Sequence changes in a minibinder against a Tae4 family amidase

The target is a T6SS effector amidase of the Tae4 family from the Vibrio harveyi group.

Target sequence: MTIQLSTLIANYPTQSKEQLFSELKGEWPSLINEDNYNNTCAIRLSIALLKSGIKIPAQYREAISGENDNLIIKVKTMSDFLTDTLGAPFWGMSKQPGQTLDLATTVPGPGILAYHVKWKNATGHFDLWDGQRFIGTGNSEHVKEGYELTLWQLN

Starting binder sequence: SLEDMKAFPSALSELVKTSSKEEVTEELVEEFYEFFKNAGGWMSRKNFEKYIDRLFNDPKFKKSFLEA

All structures and binding effects described here are computed predictions, not laboratory measurements.

The first variant, R54Q in binder helix 3, is about as likely to bind as the starting design, by the model. Arginine only grazes target P110, Q153 and N155, whereas glutamine hydrogen-bonds to Q153, and binder K50 comes to rest on target F90. These contacts bring no clear benefit, so the starting sequence remains the working design.

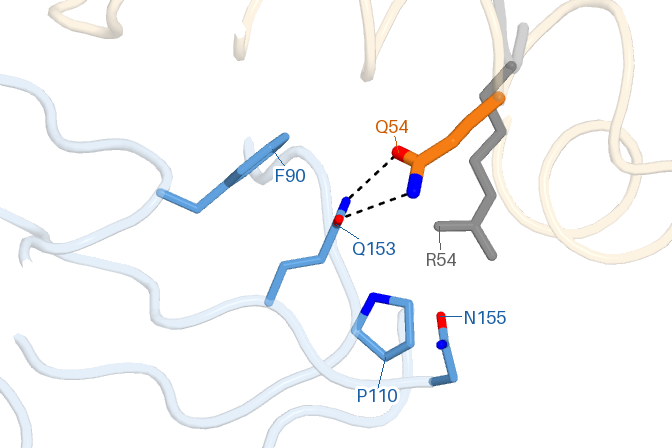
R54Q near target F90, P110, Q153 and N155, with the old side chain gray, the new one orange and target residues blue. These views use one predicted model apiece and draw its polar contacts as dashes; some don't hold up in repeat predictions, and the text doesn't count them.

W42E is strongly disfavored by the calculation. W42, in the loop between binder helices 2 and 3, lies against target G92, M93 and T150 and forms a backbone-to-backbone hydrogen bond with G92. The variant has no reliable pose. Glutamate could still make that bond, so the likelier cause is replacing a broad ring with a charge.

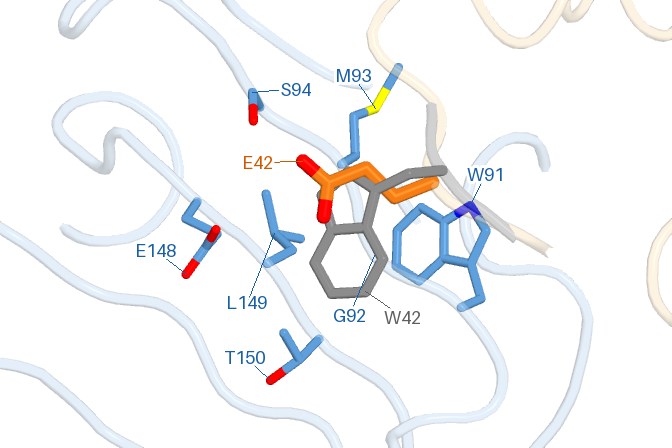
W42E laid onto the earlier pose, near target G92, M93, E148 and T150.

Together, G41Y, W42V and A68Y make binding much less likely, by the model. G41 lightly contacts target G92 and M93, while the terminal A68 rests on target A104 and T105. No dependable complex emerges. Valine's smaller surface or crowding by either tyrosine could be responsible.

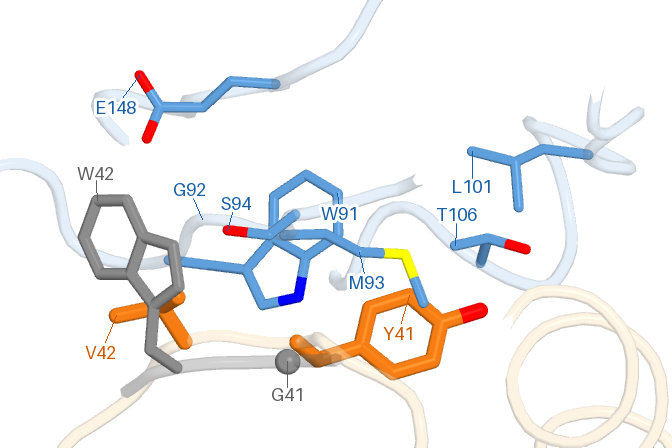
W42V and G41Y laid onto the earlier pose, near target W91, G92, M93 and S94.

The calculation disfavors W42K, though less severely than W42E. The binder's placement is again uncertain. Since neither charge substitutes for tryptophan, the shape and nonpolar area of its ring probably matter here.

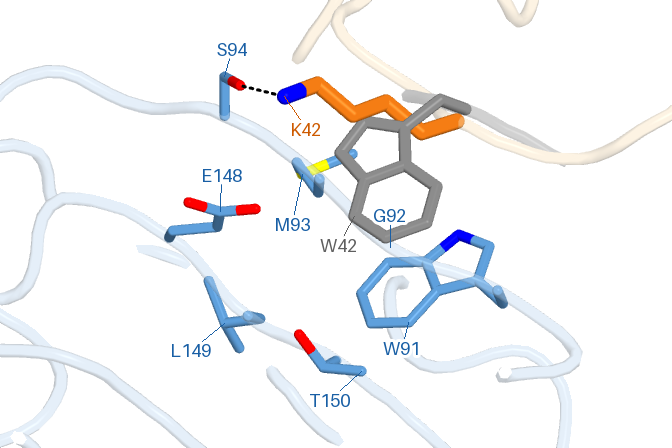
W42K near target G92, M93, E148 and T150.

With M43K, the binder is far less likely to bind, by the model. M43, in the same loop, nestles against target F90, W91 and P108. Lysine is similarly long and flexible but would bring a charge into this hydrophobic patch, which may explain why no convincing pose is found.

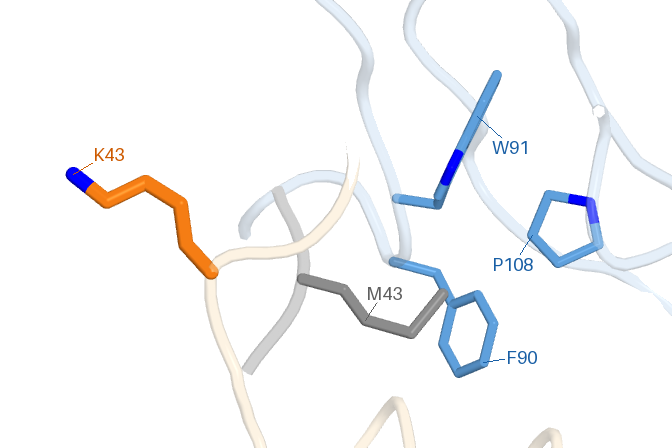
M43K laid onto the earlier pose, near target F90, W91 and P108.

The combination G41E, M43V and N47H is heavily disfavored by the calculation and cannot be placed reliably. It alters the loop together with N47, which leans on target F90 from helix 3. Valine may be too short to replace methionine, but its effect cannot be separated from the others.

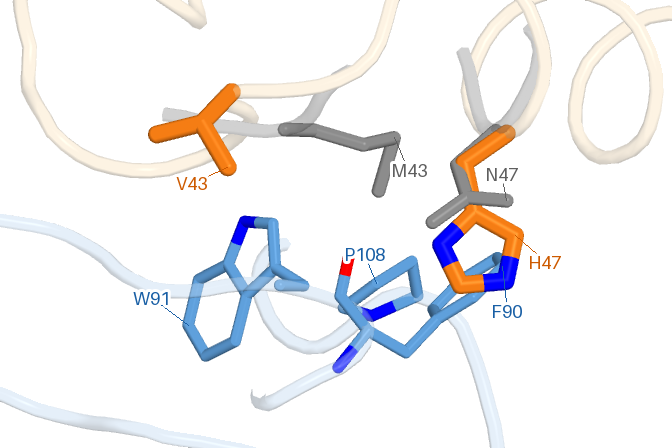
M43V and N47H laid onto the earlier pose, near target F90, W91 and P108.

L2S, at the start of helix 1, is favored by the calculation and enters the working design. Leucine lies against target Q99, whereas serine only brushes it, and a hydrogen bond from binder S64 to target Q132 disappears. A small polar residue may suit this polar neighbor, but the contacts do not explain the gain.

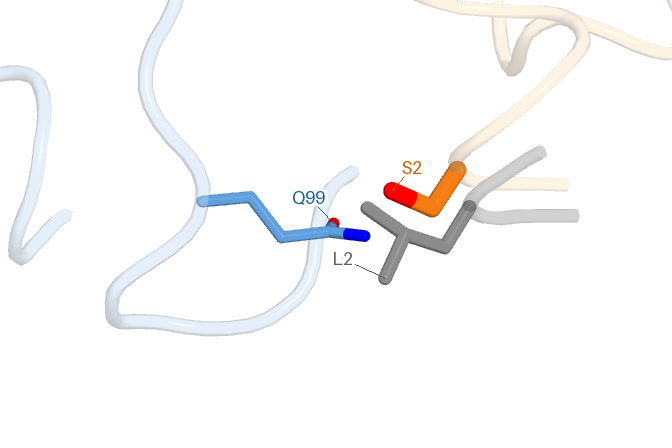
L2S beside target Q99.

A variant carrying Y51G, R54K and F61L is much less likely to bind, by the model. In the working design, Y51 covers target F90 and P108, F61 in helix 4 covers target P108 and G109, and R54 makes only marginal contact. The variant lacks a trustworthy pose, plausibly because it removes the aromatic rings around P108. Glycine may also destabilize helix 3.

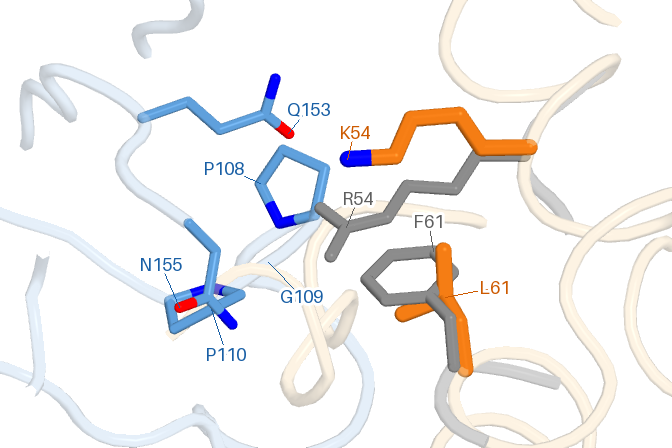
F61L and R54K laid onto the earlier pose, near target P108, G109, P110 and Q153.

The calculation strongly disfavors N47R with R54K and A68I. Larger side chains replace N47 at target F90 and A68 at target A104 and T105. Crowding at either site is possible, but the pose is too uncertain to identify a cause.

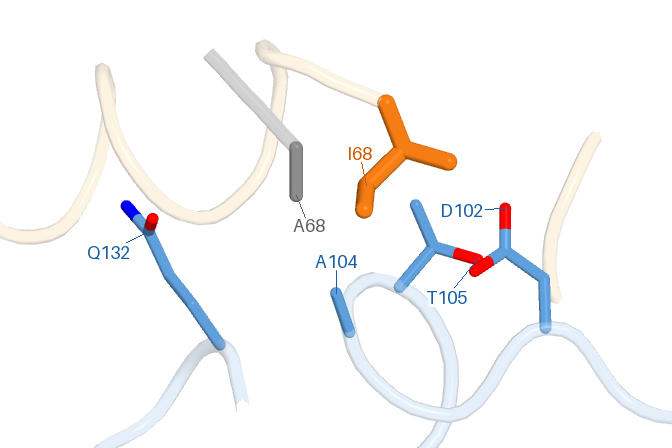
A68I near target D102, A104, T105 and Q132.

W42N leaves the binder far less likely to bind, by the model, and without a settled position. W42 now spans target P89, G92, M93, E148 and T150, a surface that asparagine is too small to cover. A neutral replacement thus also falls short, suggesting that the earlier losses reflect more than charge.

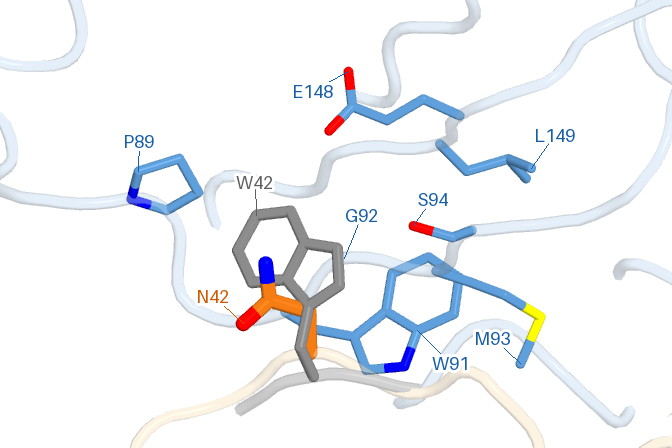
W42N near target P89, G92, M93 and E148.

F36Y, Y51F and R54L are, as a set, sharply disfavored by the calculation. They add a hydroxyl to the helix 2 ring that meets target W91, remove one from the ring on target F90 and P108, and put leucine near the polar target residues Q153 and N155. No credible pose results, and the earlier contacts do not reveal why.

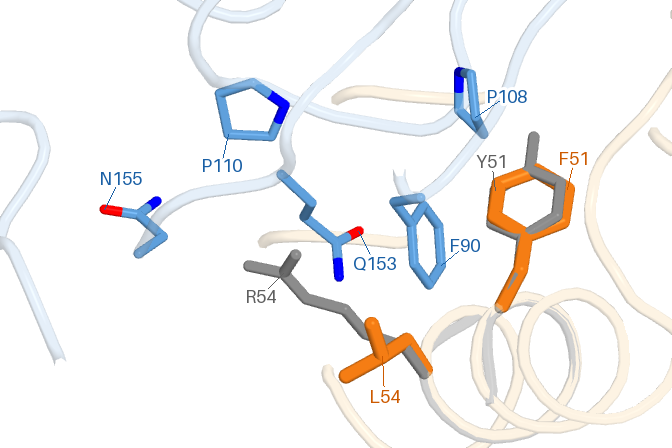
Y51F and R54L laid onto the earlier pose, near target F90, P108, Q153 and N155.

By the model, F65H in helix 4 makes the binder much more likely to bind, and it joins the working design. Phenylalanine only skims target T105. Histidine packs against T105 and hydrogen-bonds to the backbone of target A104 and V107. Its ring nitrogens probably supply partners for backbone groups at the end of this short target helix, which phenylalanine cannot do. Binder S64 also regains a hydrogen bond with target Q132, now involving backbone, while A68 loses contact with T105.

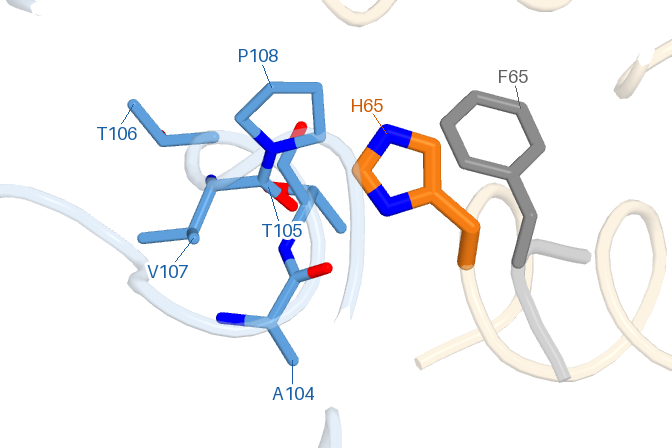
F65H beside target A104, T105, T106 and V107.

K17S, A39F and M43L together are strongly disfavored by the calculation, with no reliable pose. K17 has no lasting target contact, and A39 sits at the edge of target M93. Leucine keeps position 43 hydrophobic, but its branched shape might fit poorly against target F90, W91 and P108. The added bulk at 39 is equally suspect.

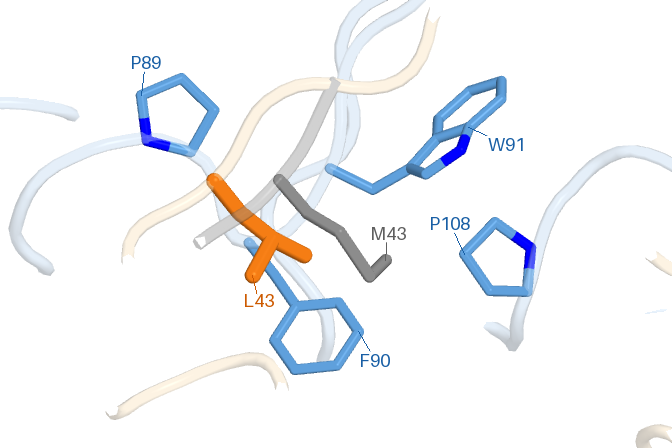
M43L near target P89, F90, W91 and P108.

Binding is far less likely, by the model, with M43E, N47D and A68R, and the binder's position is unresolved. N47 now hydrogen-bonds to the backbone of target F90, and aspartate lacks its side-chain donor. The variant would also put charges in the hydrophobic site of M43 and beside target A104. Any of these could contribute.

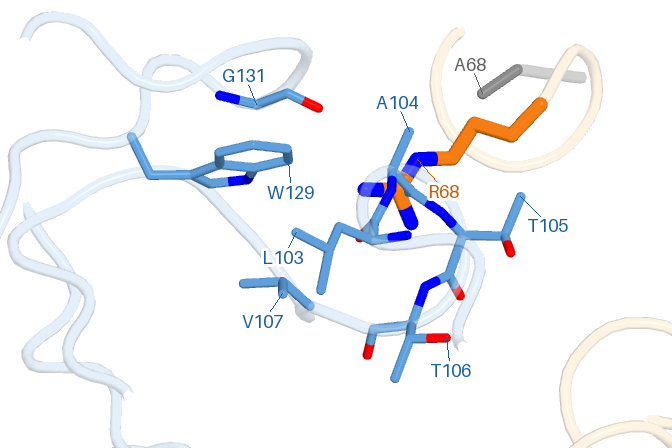
A68R laid onto the earlier pose, near target A104, T105, V107 and W129.

K60E is neither favored nor disfavored by the calculation and is not retained. Neither residue at this helix 4 position makes steady contact with the target, which probably explains why reversing the charge matters little. Binder A68 loses its packing against target A104 without evident cost.

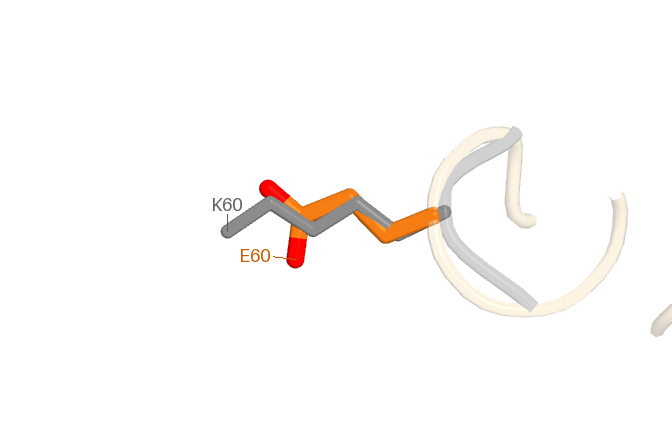
K60E, with no target residue close enough to be drawn.

The calculation weighs heavily against P9S with M43W and N47V. P9, in helix 1, has only glancing contact with target T105. Tryptophan may overfill the site of M43, and valine cannot reproduce the side-chain hydrogen bonding of N47 at target F90. Without a dependable pose, both explanations are tentative.

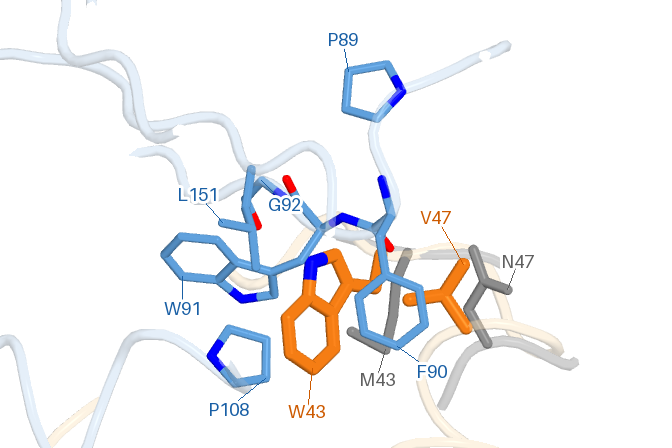
M43W and N47V laid onto the earlier pose, near target F90, W91 and P108.

Combining F36L, R54Q and K60E makes the binder more likely to bind, by the model, and all three enter the working design. L36 has less contact with target W91 than phenylalanine did, Q54 again hydrogen-bonds to target Q153, and E60 stays clear of the target. Binder P9 gains packing on target T105, and binder K50 and Y51 on target F90, while M43 leaves target P108. R54Q and K60E each made little difference alone, but F36L is never tested separately, so the gain belongs to the combination.

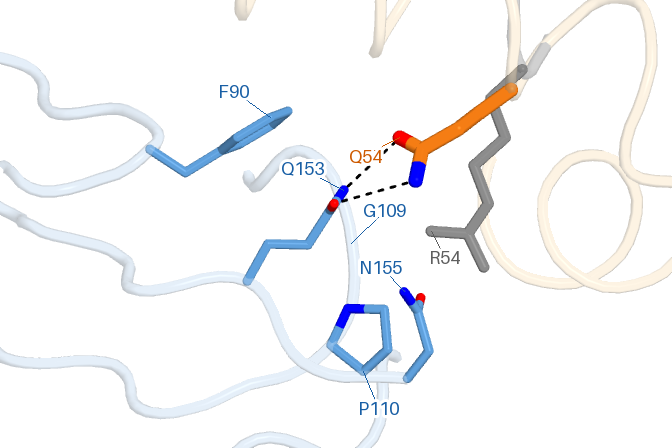
R54Q near target F90, P110, Q153 and N155.

M43R, N47H and A68D are strongly disfavored by the calculation and yield no convincing complex. Arginine would bring a charge against target F90 and W91, and histidine may disturb the hydrogen bond to the F90 backbone. A68 by now only grazes target A104 and Q132, making the other changes likelier, though unproven, causes.

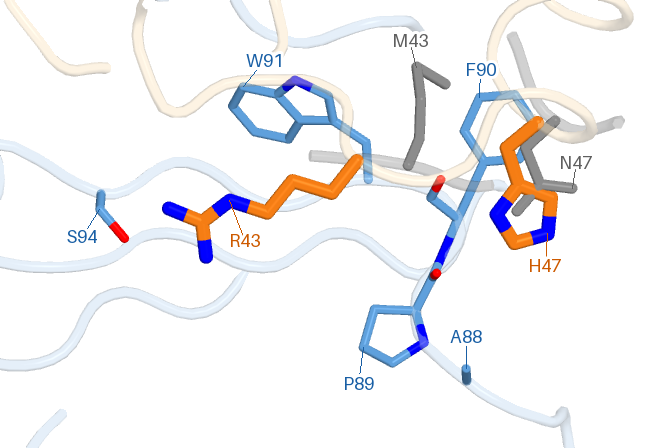
M43R and N47H laid onto the earlier pose, near target P89, F90 and W91.

The best design overall carries L2S, F36L, R54Q, K60E and F65H. It has a confidently predicted interface and is much more likely to bind than the starting design, by the model.

Final binder sequence: SSEDMKAFPSALSELVKTSSKEEVTEELVEEFYEFLKNAGGWMSRKNFEKYIDQLFNDPEFKKSHLEA

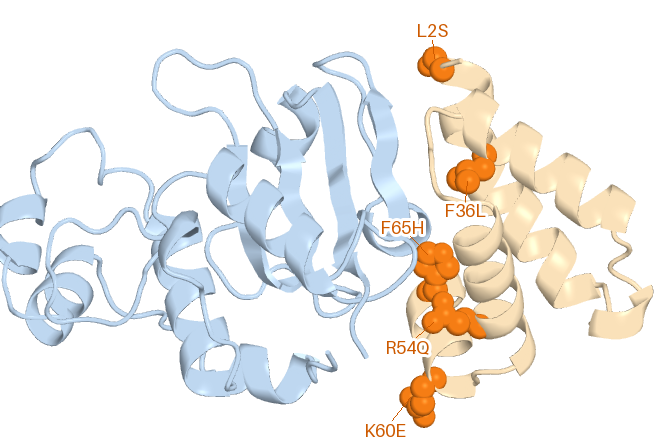
The final complex, with the target pale blue, the binder pale orange and side chains that differ from the start as orange spheres.

For this target, the predictions favor a binder loop that pairs with the target strand from F90 to S94, through backbone hydrogen bonds from G40 to target S94 and from W42 to target G92. Position 42 calls for the broad ring of tryptophan, and position 43 for a flexible, nonpolar methionine against target F90 and W91. Histidine at 65 gives the clearest predicted gain from a single change, apparently by hydrogen-bonding to the target backbone at A104, T105 and V107. Serine is preferred to leucine at 2, and in the final design it hydrogen-bonds to target Q99, next to the patch where binder M5 covers target M93, Q99 and L101.

With less direct evidence, the predictions favor keeping asparagine at 47 against target F90 and aromatic residues at 51 and 61 around target P108. Leucine at 36 and glutamine at 54 are accommodated, and position 60 accepts either charge. They argue against charged or small side chains at 42 and a positive charge at 43. Every variant that replaces G41, N47 or A68 is also disfavored, although each carries other changes that may be responsible.